# A nanobody against a family 4 glycosyl hydrolase, edit by edit

The starting design was a 115-residue nanobody that lay across a helix, a strand and the following loop of its target. That target was a bacterial sequence, possibly a single domain, from the alpha-galactosidases and 6-phospho-beta-glucosidases of glycosyl hydrolase family 4.

Target sequence: MNKITFMGAGSTVFVRNVLGDCMCTQSLRDWEFALYDIDPVRLQESFEIISAMNRTKGGHGKVTAYLGVENRKEALRGGPIRNQRHPSGPL

Starting nanobody: QVQLVESGGGLVQAGGSLRLSCAASGFTHKPQLMAWYRQAPGKEREWVAAIQFPDGTIKYADSVKGRFTISRDNAKNTVYLQMNSLKPEDTAVYYCYVISDEVYWGQGTQVTVSA

The two are predicted to dock like this:
């Protein structure tokens, strides 16, 4: 499963607009949208907004939440297989 | 249907203790995170404590650190909030909150701490 992770910003207008565009794009709308924050309130608020957007746009994506520095590596761990040297190149 | 059932609220004198429970059922997706929020009269709802599944990462609001302990029952989708050394400022409706596939809120349980 393909994944995009948003670090920190939480519920900012910028993150909302980017994910909204992803959810309107057929090749991206079924991705995992991972939200990471060290602040539990920003994480909760971001999750509410993004999961509501996902539902409104057809519910094709998977929204995940990662709290705290302990979960940062897991939040960034990509989809099924992604080599750090990127043999397929940037997409 | 998804259900969140809070219990354990009540009236207690300052310095006392209460234990809140939140039992989550009816989920088709496993909970990702469970949390406690509270809302005092005339104030916005504020976060109190959270526990992330499955690794059990725990966070507390500064105002409750050292007094409140969040925990879970590994056999159930149930979390607890042990509240010690209660103060009148802790008076609020306490809400259980769950992230799974969506966000779910409980109906709340009243905690009242008298001077």
């Amino acid at each position: 499963m393909n994944k995009i992770t948003f670090m920190g910003a939480g519920s900012t207008v910028f993150v909302r607009n980017v994910l909204g565009d992803c959810m309107c794009t057929q090749s991206l709308r079924d991705w995992e949208f991972a939200l990471y924050d060290i602040d539990p309130v920003r994480l909760q608020e971001s999750f509410e907004i993004i999961s509501a957007m996902n539902r409104t746009k057809g519910g094709h994506g998977k929204v995940t939440a990662y709290l705290g520095v302990e979960n940062r590596k897991e939040a960034l761990r990509g989809g099924p297989i992604r080599n750090q040297r990127h043999p397929s190149g940037p997409l | 249907q998804v259900q969140l059932v809070e219990s354990g609220g009540g009236l207690v004198q300052a310095g006392g203790s209460l234990r809140l429970s939140c039992a989550a059922s009816g989920f088709t997706h496993k909970p990702q995170l469970m949390a406690w929020y509270r809302q005092a009269p005339g104030k916005e709802r504020e976060w109190v404590a959270a526990i992330q599944f499955p690794d059990g990462t725990i966070k507390y609001a500064d105002s409750v650190k050292g007094r409140f302990t969040i925990s879970r029952d590994n056999a159930k989708n149930t979390v607890y909030l042990q509240m010690n050394s209660l103060k009148p400022e802790d008076t609020a409706v306490y809400y259980c909150y769950v992230i799974s596939d969506e966000v779910y809120w409980g109906q709340g349980t009243q905690v009242t701490v008298s001077a």

Every structure and every effect on binding described here came from computation, with nothing measured experimentally. Residues are numbered sequentially along each chain, not by an antibody scheme.

The nanobody's framework and CDR3 covered the target helix running from Pro40 to Arg55. CDR1 and CDR2 met the target strand from Val63 to Leu67, and CDR2 continued to Glu70 and Asn71 in the loop beyond. Each variant carried one edit to the current lead, the best design up to that point, and was compared with it.

## Contacts with the strand and the helix

The first variant changed leucine 33 to asparagine in CDR1, where the leucine had rested against the target's Leu67. This was predicted to destabilize the complex severely, and the model found no reliable placement for the nanobody. A polar amide was probably a poor partner for that hydrophobic side chain.

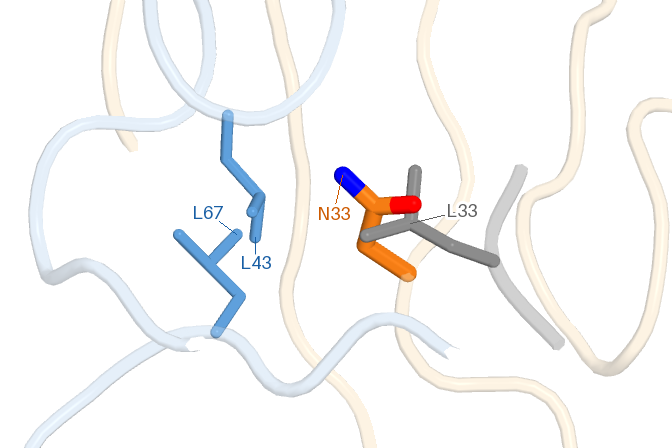
Leucine 33 to asparagine beside target Leu43 and Leu67, with the old side chain gray, the new one orange and target residues blue. The close-ups each come from a single predicted structure, whose polar contacts are dashed; some don't hold up in repeat predictions, and the text doesn't count them.

In CDR3, the edit glutamate 102 to aspartate shortened a side chain that formed a salt bridge with the target's Arg55. By the model, the variant was about as likely to bind, and the lead stayed as it was. Aspartate kept the salt bridge, suggesting that the arginine could reach an acid of either length.

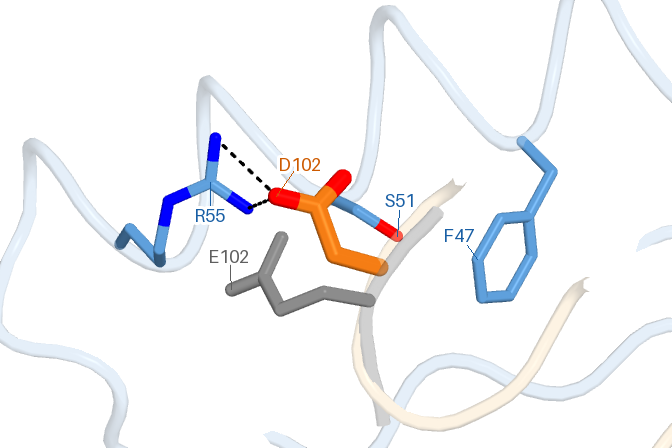
Glutamate 102 to aspartate, with target Phe47, Ser51 and Arg55.

Next came glutamine 52 to aspartate, at a CDR2 residue that hydrogen-bonded to the backbone of target Ala65 and Leu67. The variant was far less likely to bind, by the model, and its position on the target was uncertain. Glutamine can both donate and accept hydrogen bonds, whereas the shorter, charged aspartate only accepts them, which may have left the strand's backbone unsatisfied.

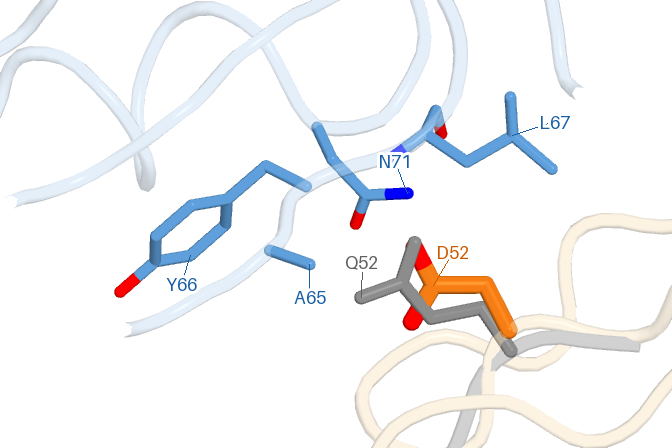
Glutamine 52 to aspartate, laid onto the earlier design's pose, with target Ala65, Tyr66, Leu67 and Asn71.

## CDR3 along the helix

The edit valine 103 to serine replaced a side chain that leaned on the target's Phe47 and Glu48. It was predicted to stabilize the complex, and this variant became the current lead. Serine still touched Phe47, and the nanobody's Trp105 gained contact with target Gln44. Meanwhile, the nanobody lost hydrogen bonds from Tyr37 to Gln44 and from Thr57 to Asn71, along with the contact of Trp47 with Val41. A smaller residue may have let it settle differently on the helix, though these mixed changes did not clearly explain the gain.

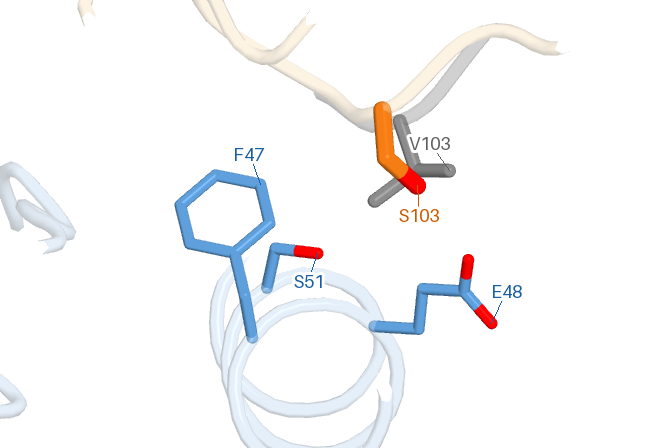
Valine 103 to serine, with target Phe47, Glu48 and Ser51.

Changing aspartate 101 to arginine reversed the charge of a residue that only grazed the target's Phe47. The predicted stability of the complex was essentially unchanged, so the edit was not kept. Arginine reached the backbone of target Gly59 and formed a hydrogen bond, perhaps worth little given the cost of holding such a long, flexible side chain still.

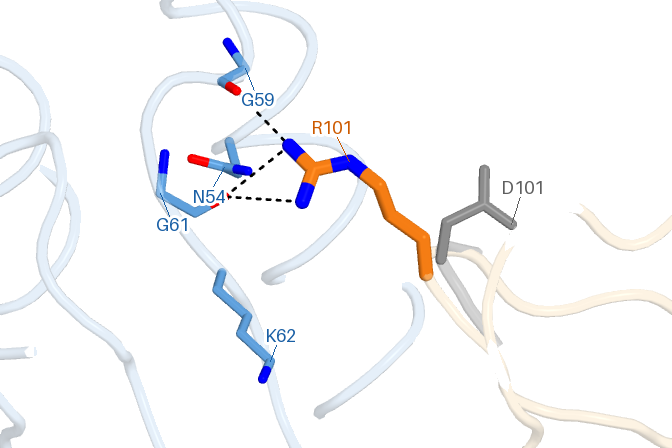
Aspartate 101 to arginine, with target Asn54, Gly59, Gly61 and Lys62.

## The outer part of CDR1

The next variant changed lysine 30 to proline, at a position with no persistent contact with the target. Binding was about as likely as before, by the model, and the lead was retained. Proline also stayed clear of the target, and the loop apparently tolerated both the lost charge and the stiffer backbone.

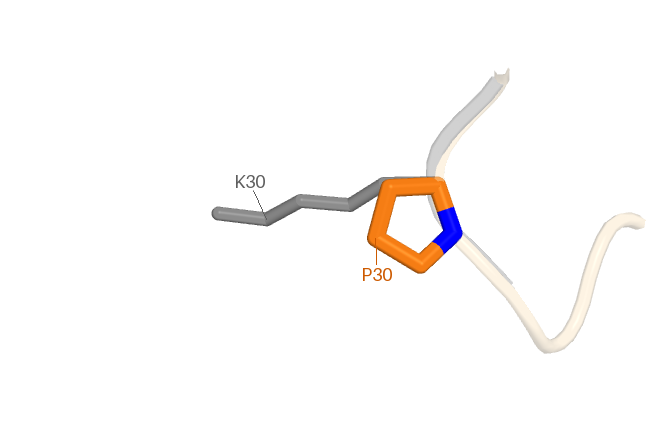
Lysine 30 to proline, with no target residue close enough to be drawn.

Its neighbor likewise had no lasting target contact before the edit proline 31 to isoleucine. The model made this variant more likely to bind, and it took over as the current lead, with Ser103 carried along. Isoleucine made no steady contact either, but the nanobody's Ile99 picked up packing against target Ala65, and Ser103 shifted from Phe47 to Glu48. The benefit was presumably indirect, possibly because removing proline relaxed the backbone just ahead of the strand-binding Gln32 and Leu33.

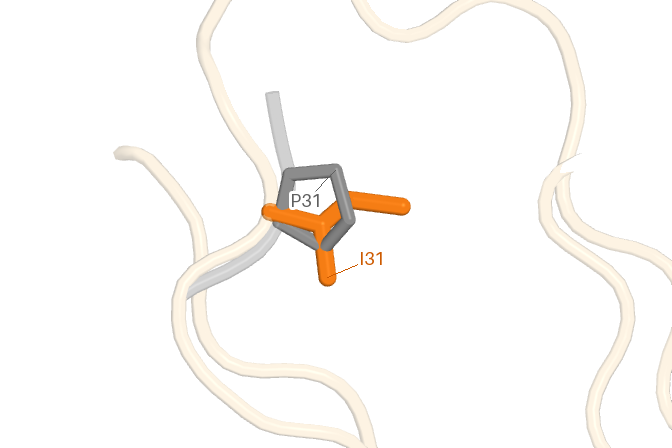
Proline 31 to isoleucine, with no target residue near enough to appear.

## From Arg55 across to Glu70 on the target

In this lead, the nanobody's Glu102 hydrogen-bonded to target Ser51 as well as pairing with Arg55. The edit glutamate 102 to methionine was predicted to destabilize the complex greatly. Methionine merely brushed Phe47 and Arg55, replacing neither polar interaction. Since aspartate had been tolerated earlier, the negative charge seemed to matter more than side-chain length.

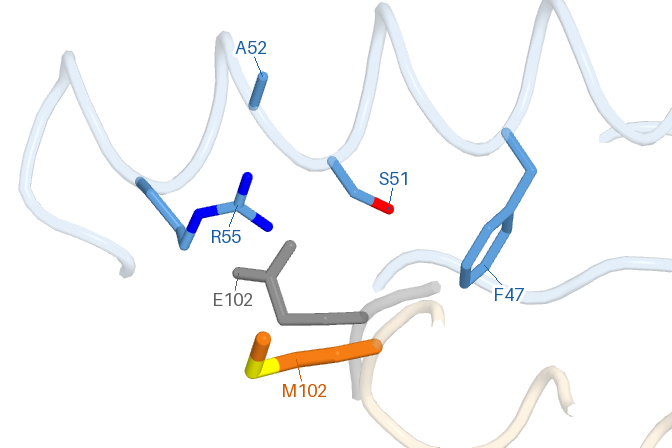
Glutamate 102 to methionine, with target Phe47, Ser51, Ala52 and Arg55.

The edit glutamine 52 to aspartate was then tried on the current lead, where the glutamine lay against target Asn71 and still bonded to the backbone of Ala65 and Leu67. Once again the variant was much less likely to bind, by the model. This time there was a structure to inspect, and it showed the backbone bonds gone and aspartate only skimming Asn71. That supported the idea that the strand needed glutamine's reach and its ability to donate hydrogen bonds.

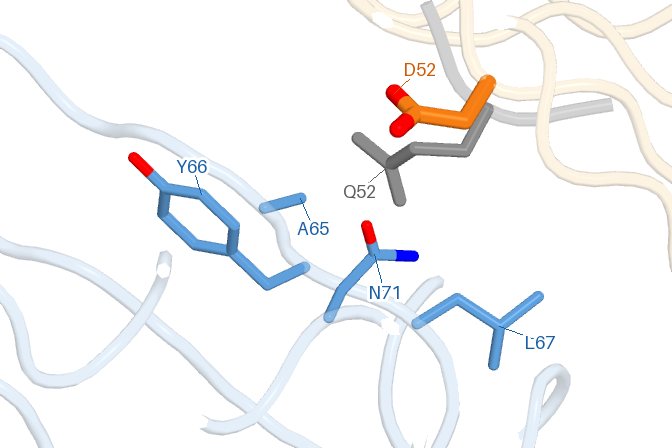
Glutamine 52 to aspartate, with target Ala65, Tyr66, Leu67 and Asn71.

With isoleucine 99 to leucine, a methyl branch moved on the CDR3 side chain that sat against the target's Phe47 and Ala65. A large destabilization was predicted, and the model could not settle on a bound arrangement. The two residues are similar in size and hydrophobicity, so shape may have mattered in this particular lead, but there were no dependable contacts to confirm it.

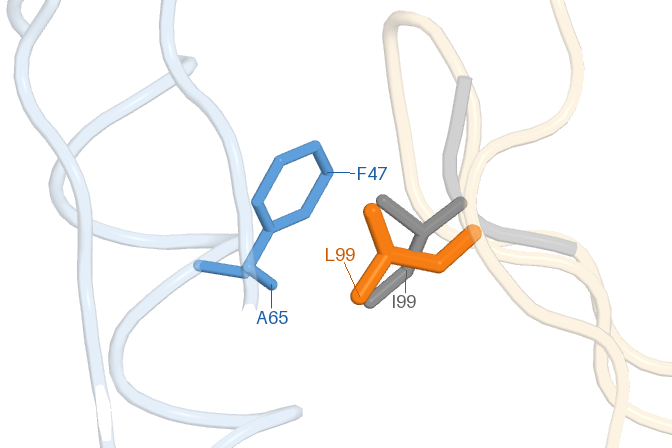
Isoleucine 99 to leucine, with target Phe47 and Ala65.

Back in CDR1, leucine 33 to tyrosine put an aromatic ring where leucine had met the target's Leu67. By the model, this variant was less likely to bind. Tyrosine kept the Leu67 contact, but the nanobody's Ile99 lost Ala65 while Ser103 regained Phe47. The ring probably supplied a hydrophobic surface, as asparagine could not, while being bulky enough to disturb nearby packing.

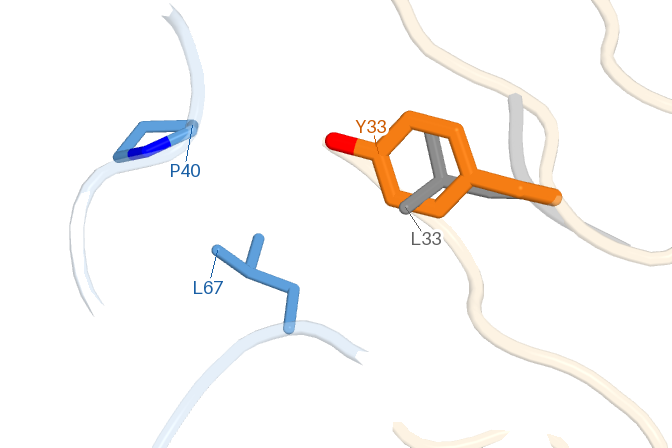
Leucine 33 to tyrosine, with target Pro40 and Leu67.

The edit isoleucine 99 to valine trimmed one carbon from the residue spanning target Phe47 and Ala65. The complex was predicted to be much less stable, and no trustworthy pose emerged. Valine retains isoleucine's branching near the backbone, so it may simply have been too short to fill the space between helix and strand.

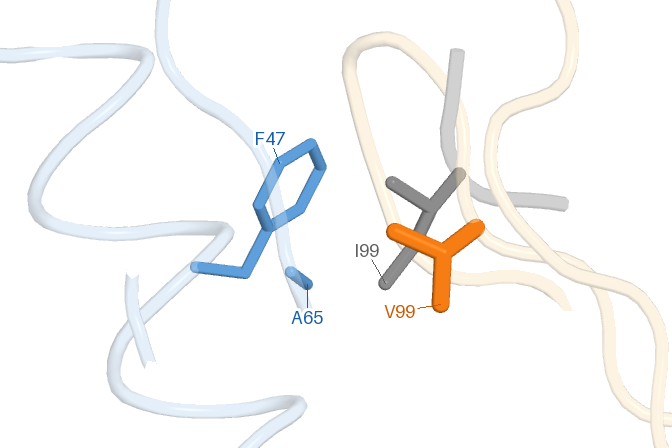
Isoleucine 99 to valine, with target Phe47 and Ala65.

In CDR2, lysine 59 to alanine removed a side chain that lay along the target's Leu67 and formed a salt bridge with Glu70. The modelled likelihood of binding fell sharply, and the nanobody could not be placed with confidence. Lysine probably did double duty, its carbon chain covering the leucine and its charged tip meeting the glutamate. Alanine removed both features, so their contributions could not be separated.

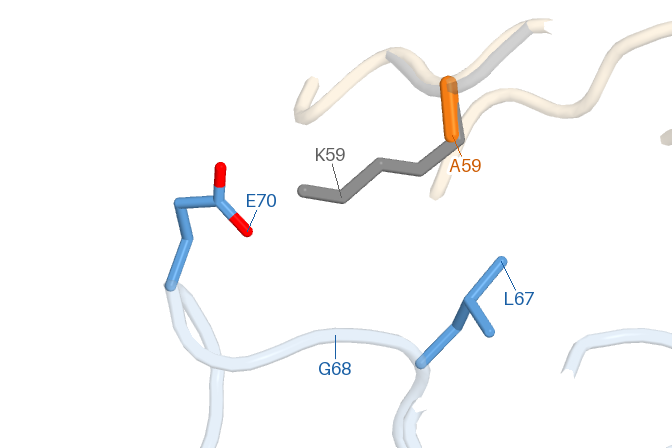
Lysine 59 to alanine, laid onto the earlier design's pose, with target Leu67, Gly68 and Glu70.

## The two ends of the target strand

Another CDR2 edit, aspartate 55 to serine, replaced a residue that made only glancing contact with the target's Asn71. This was predicted to stabilize the complex, and the variant became the current lead, retaining Ile31 and Ser103. Serine formed a hydrogen bond with Asn71. Its small hydroxyl probably suited that amide better, and removing a negative charge near the target's Glu70 may also have helped.

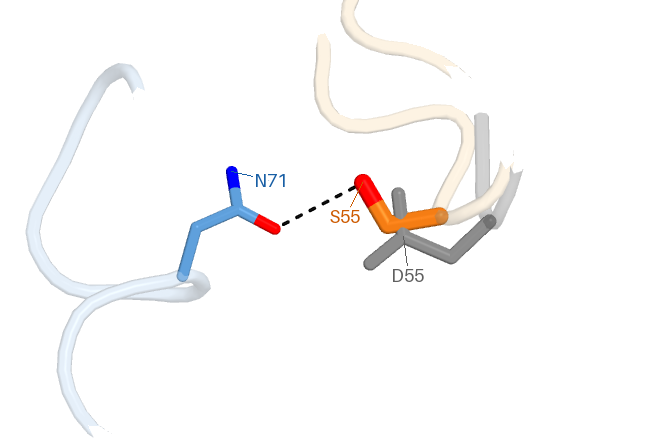
Aspartate 55 to serine, with target Asn71.

At the strand's other end, the edit was glutamine 32 to arginine. The CDR1 glutamine had hydrogen-bonded to the backbone of target Val63 and Ala65 and rested on Thr64. The variant was far less likely to bind, by the model. Arginine kept the Thr64 contact but lost the backbone bonds and brought its positive charge close to target Lys62. Those costs apparently outweighed a new hydrogen bond from the nanobody's Tyr97 to Glu48 and renewed contact between Ser103 and Phe47.

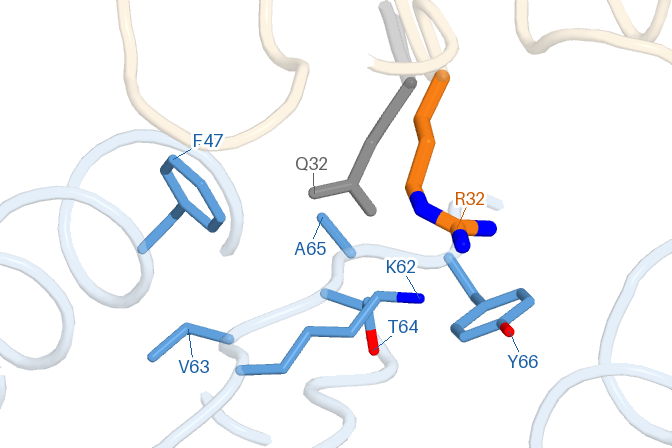
Glutamine 32 to arginine, with target Phe47, Lys62, Val63, Thr64, Ala65 and Tyr66.

## CDR3 beside the target's Phe47

The edit serine 100 to threonine added a methyl group to a residue that lightly brushed the target's Phe47 and Val63. It was predicted to destabilize the complex. Threonine made the same faint contacts, while the nanobody's Ser103 moved from Glu48 to Phe47. The contacts explained little, although a branched side chain might have altered the loop's shape.

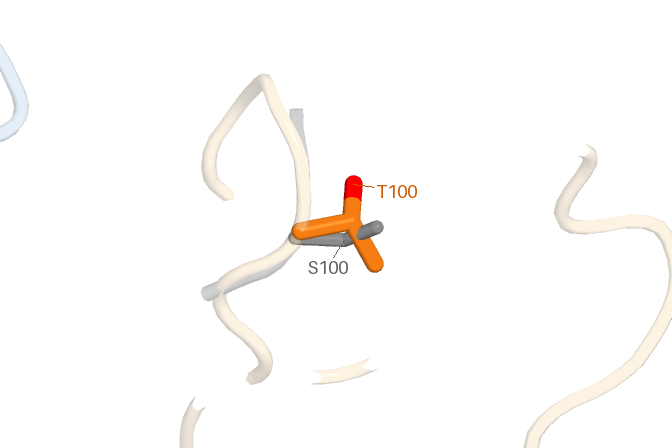
Serine 100 to threonine, with no target residue close enough to be drawn.

The edit isoleucine 99 to leucine returned, now alongside the nanobody's Ser55, with isoleucine still seated on target Phe47 and Ala65. Here the model judged binding about equally likely, and the lead kept its isoleucine. Leucine held both contacts. In the framework, Trp47 regained target Val41, while Tyr37 lost its contact with Gln44 and Trp105 its hydrogen bond to Glu48. Leucine could therefore fit, and its earlier result was no general rule. Ser55 may have made the complex more forgiving, or the earlier result may have reflected uncertainty in the modelling.

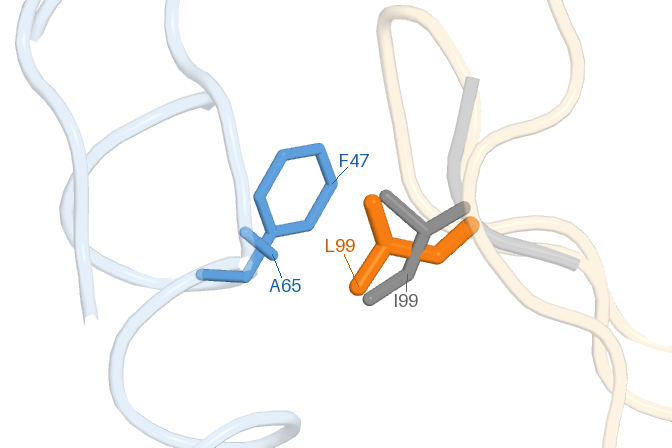
Isoleucine 99 to leucine, with target Phe47 and Ala65.

Changing serine 100 to aspartate introduced a charge where serine had just reached the target's Phe47 and Val63. A strong destabilization was predicted. Aspartate only grazed Phe47, and although the nanobody's Ser103 gained contact with that ring, Ile99 lost Ala65 and Lys59 lost its salt bridge with Glu70. A larger, charged group beside a nonpolar patch may have shifted the whole nanobody.

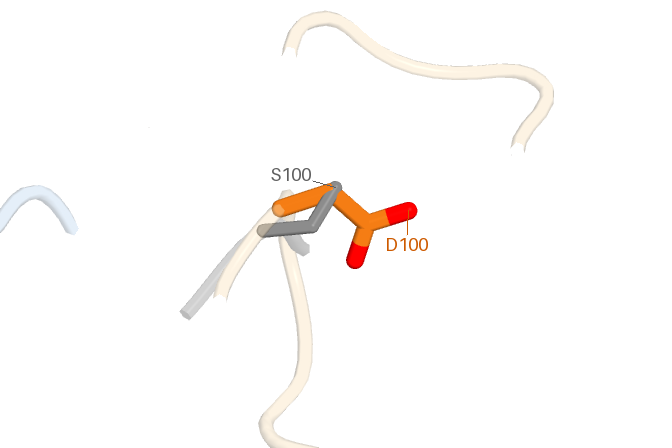
Serine 100 to aspartate, with no target residue near enough to appear.

The edit serine 100 to glutamate placed a longer acid at the same spot on the fringe of target Phe47 and Val63. This variant was less likely to bind, by the model, though the drop was smaller than with aspartate. Glutamate scarcely met Phe47, the nanobody's Ile99 again lost Ala65, and Ser103 traded Glu48 for Phe47. Because neutral threonine had also fared worse, charge alone could not explain this position, and a preference for serine's small size seemed plausible.

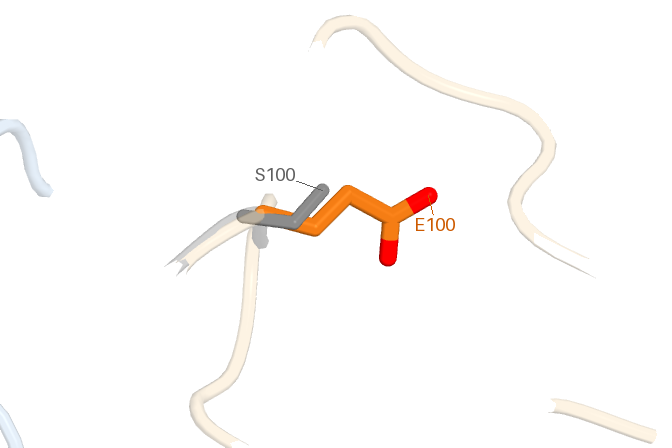
Serine 100 to glutamate, with no target residue within drawing range.

## The whole interface

The best design combined valine 103 to serine, proline 31 to isoleucine and aspartate 55 to serine. By the model, it was far more likely to bind than the starting nanobody, and its interface was predicted with confidence.

Final nanobody: QVQLVESGGGLVQAGGSLRLSCAASGFTHKIQLMAWYRQAPGKEREWVAAIQFPSGTIKYADSVKGRFTISRDNAKNTVYLQMNSLKPEDTAVYYCYVISDESYWGQGTQVTVSA

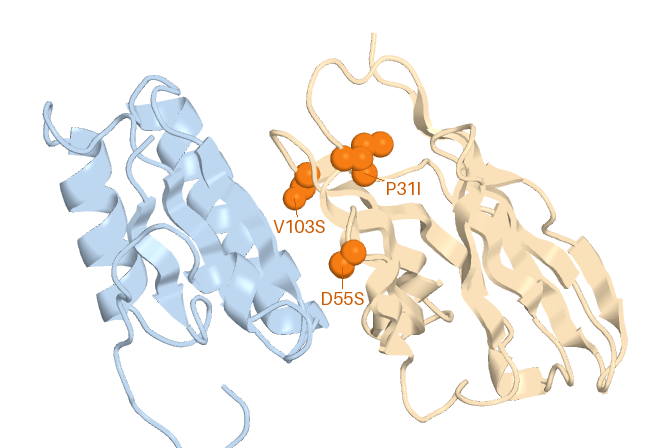
The final complex, with the target pale blue, the nanobody pale orange and the side chains that differ from the start as orange spheres.

Along the target strand, the predictions favored glutamine at nanobody positions 32 and 52, where neutral amides bonded to the backbone of Val63, Ala65 and Leu67. They favored hydrophobic, aliphatic residues in the middle: leucine at 33 against target Leu67, and isoleucine at 99 against Phe47 and Ala65, with leucine tolerated there only in the final background. Complementary charges flanked these contacts, with an acid at 102 for the target's Arg55 and lysine at 59 for its Glu70. The framework's Tyr37, Trp47, Tyr97 and Trp105 covered the helix around Pro40, Gln44 and Glu48, but their importance was never tested by an edit.

At the margins, the predictions favored serine at nanobody position 55, bonding to target Asn71, and at 100 and 103 near the helix. They also preferred isoleucine to proline at 31, while the edits at 30 and 101 made little difference. They disfavored arginine at 32 beside the target's Lys62, aspartate at 52, a small polar or bulky aromatic residue at 33, a shorter side chain at 99, anything tried that was larger than serine at 100, and removal of the charged side chain at 59 or 102.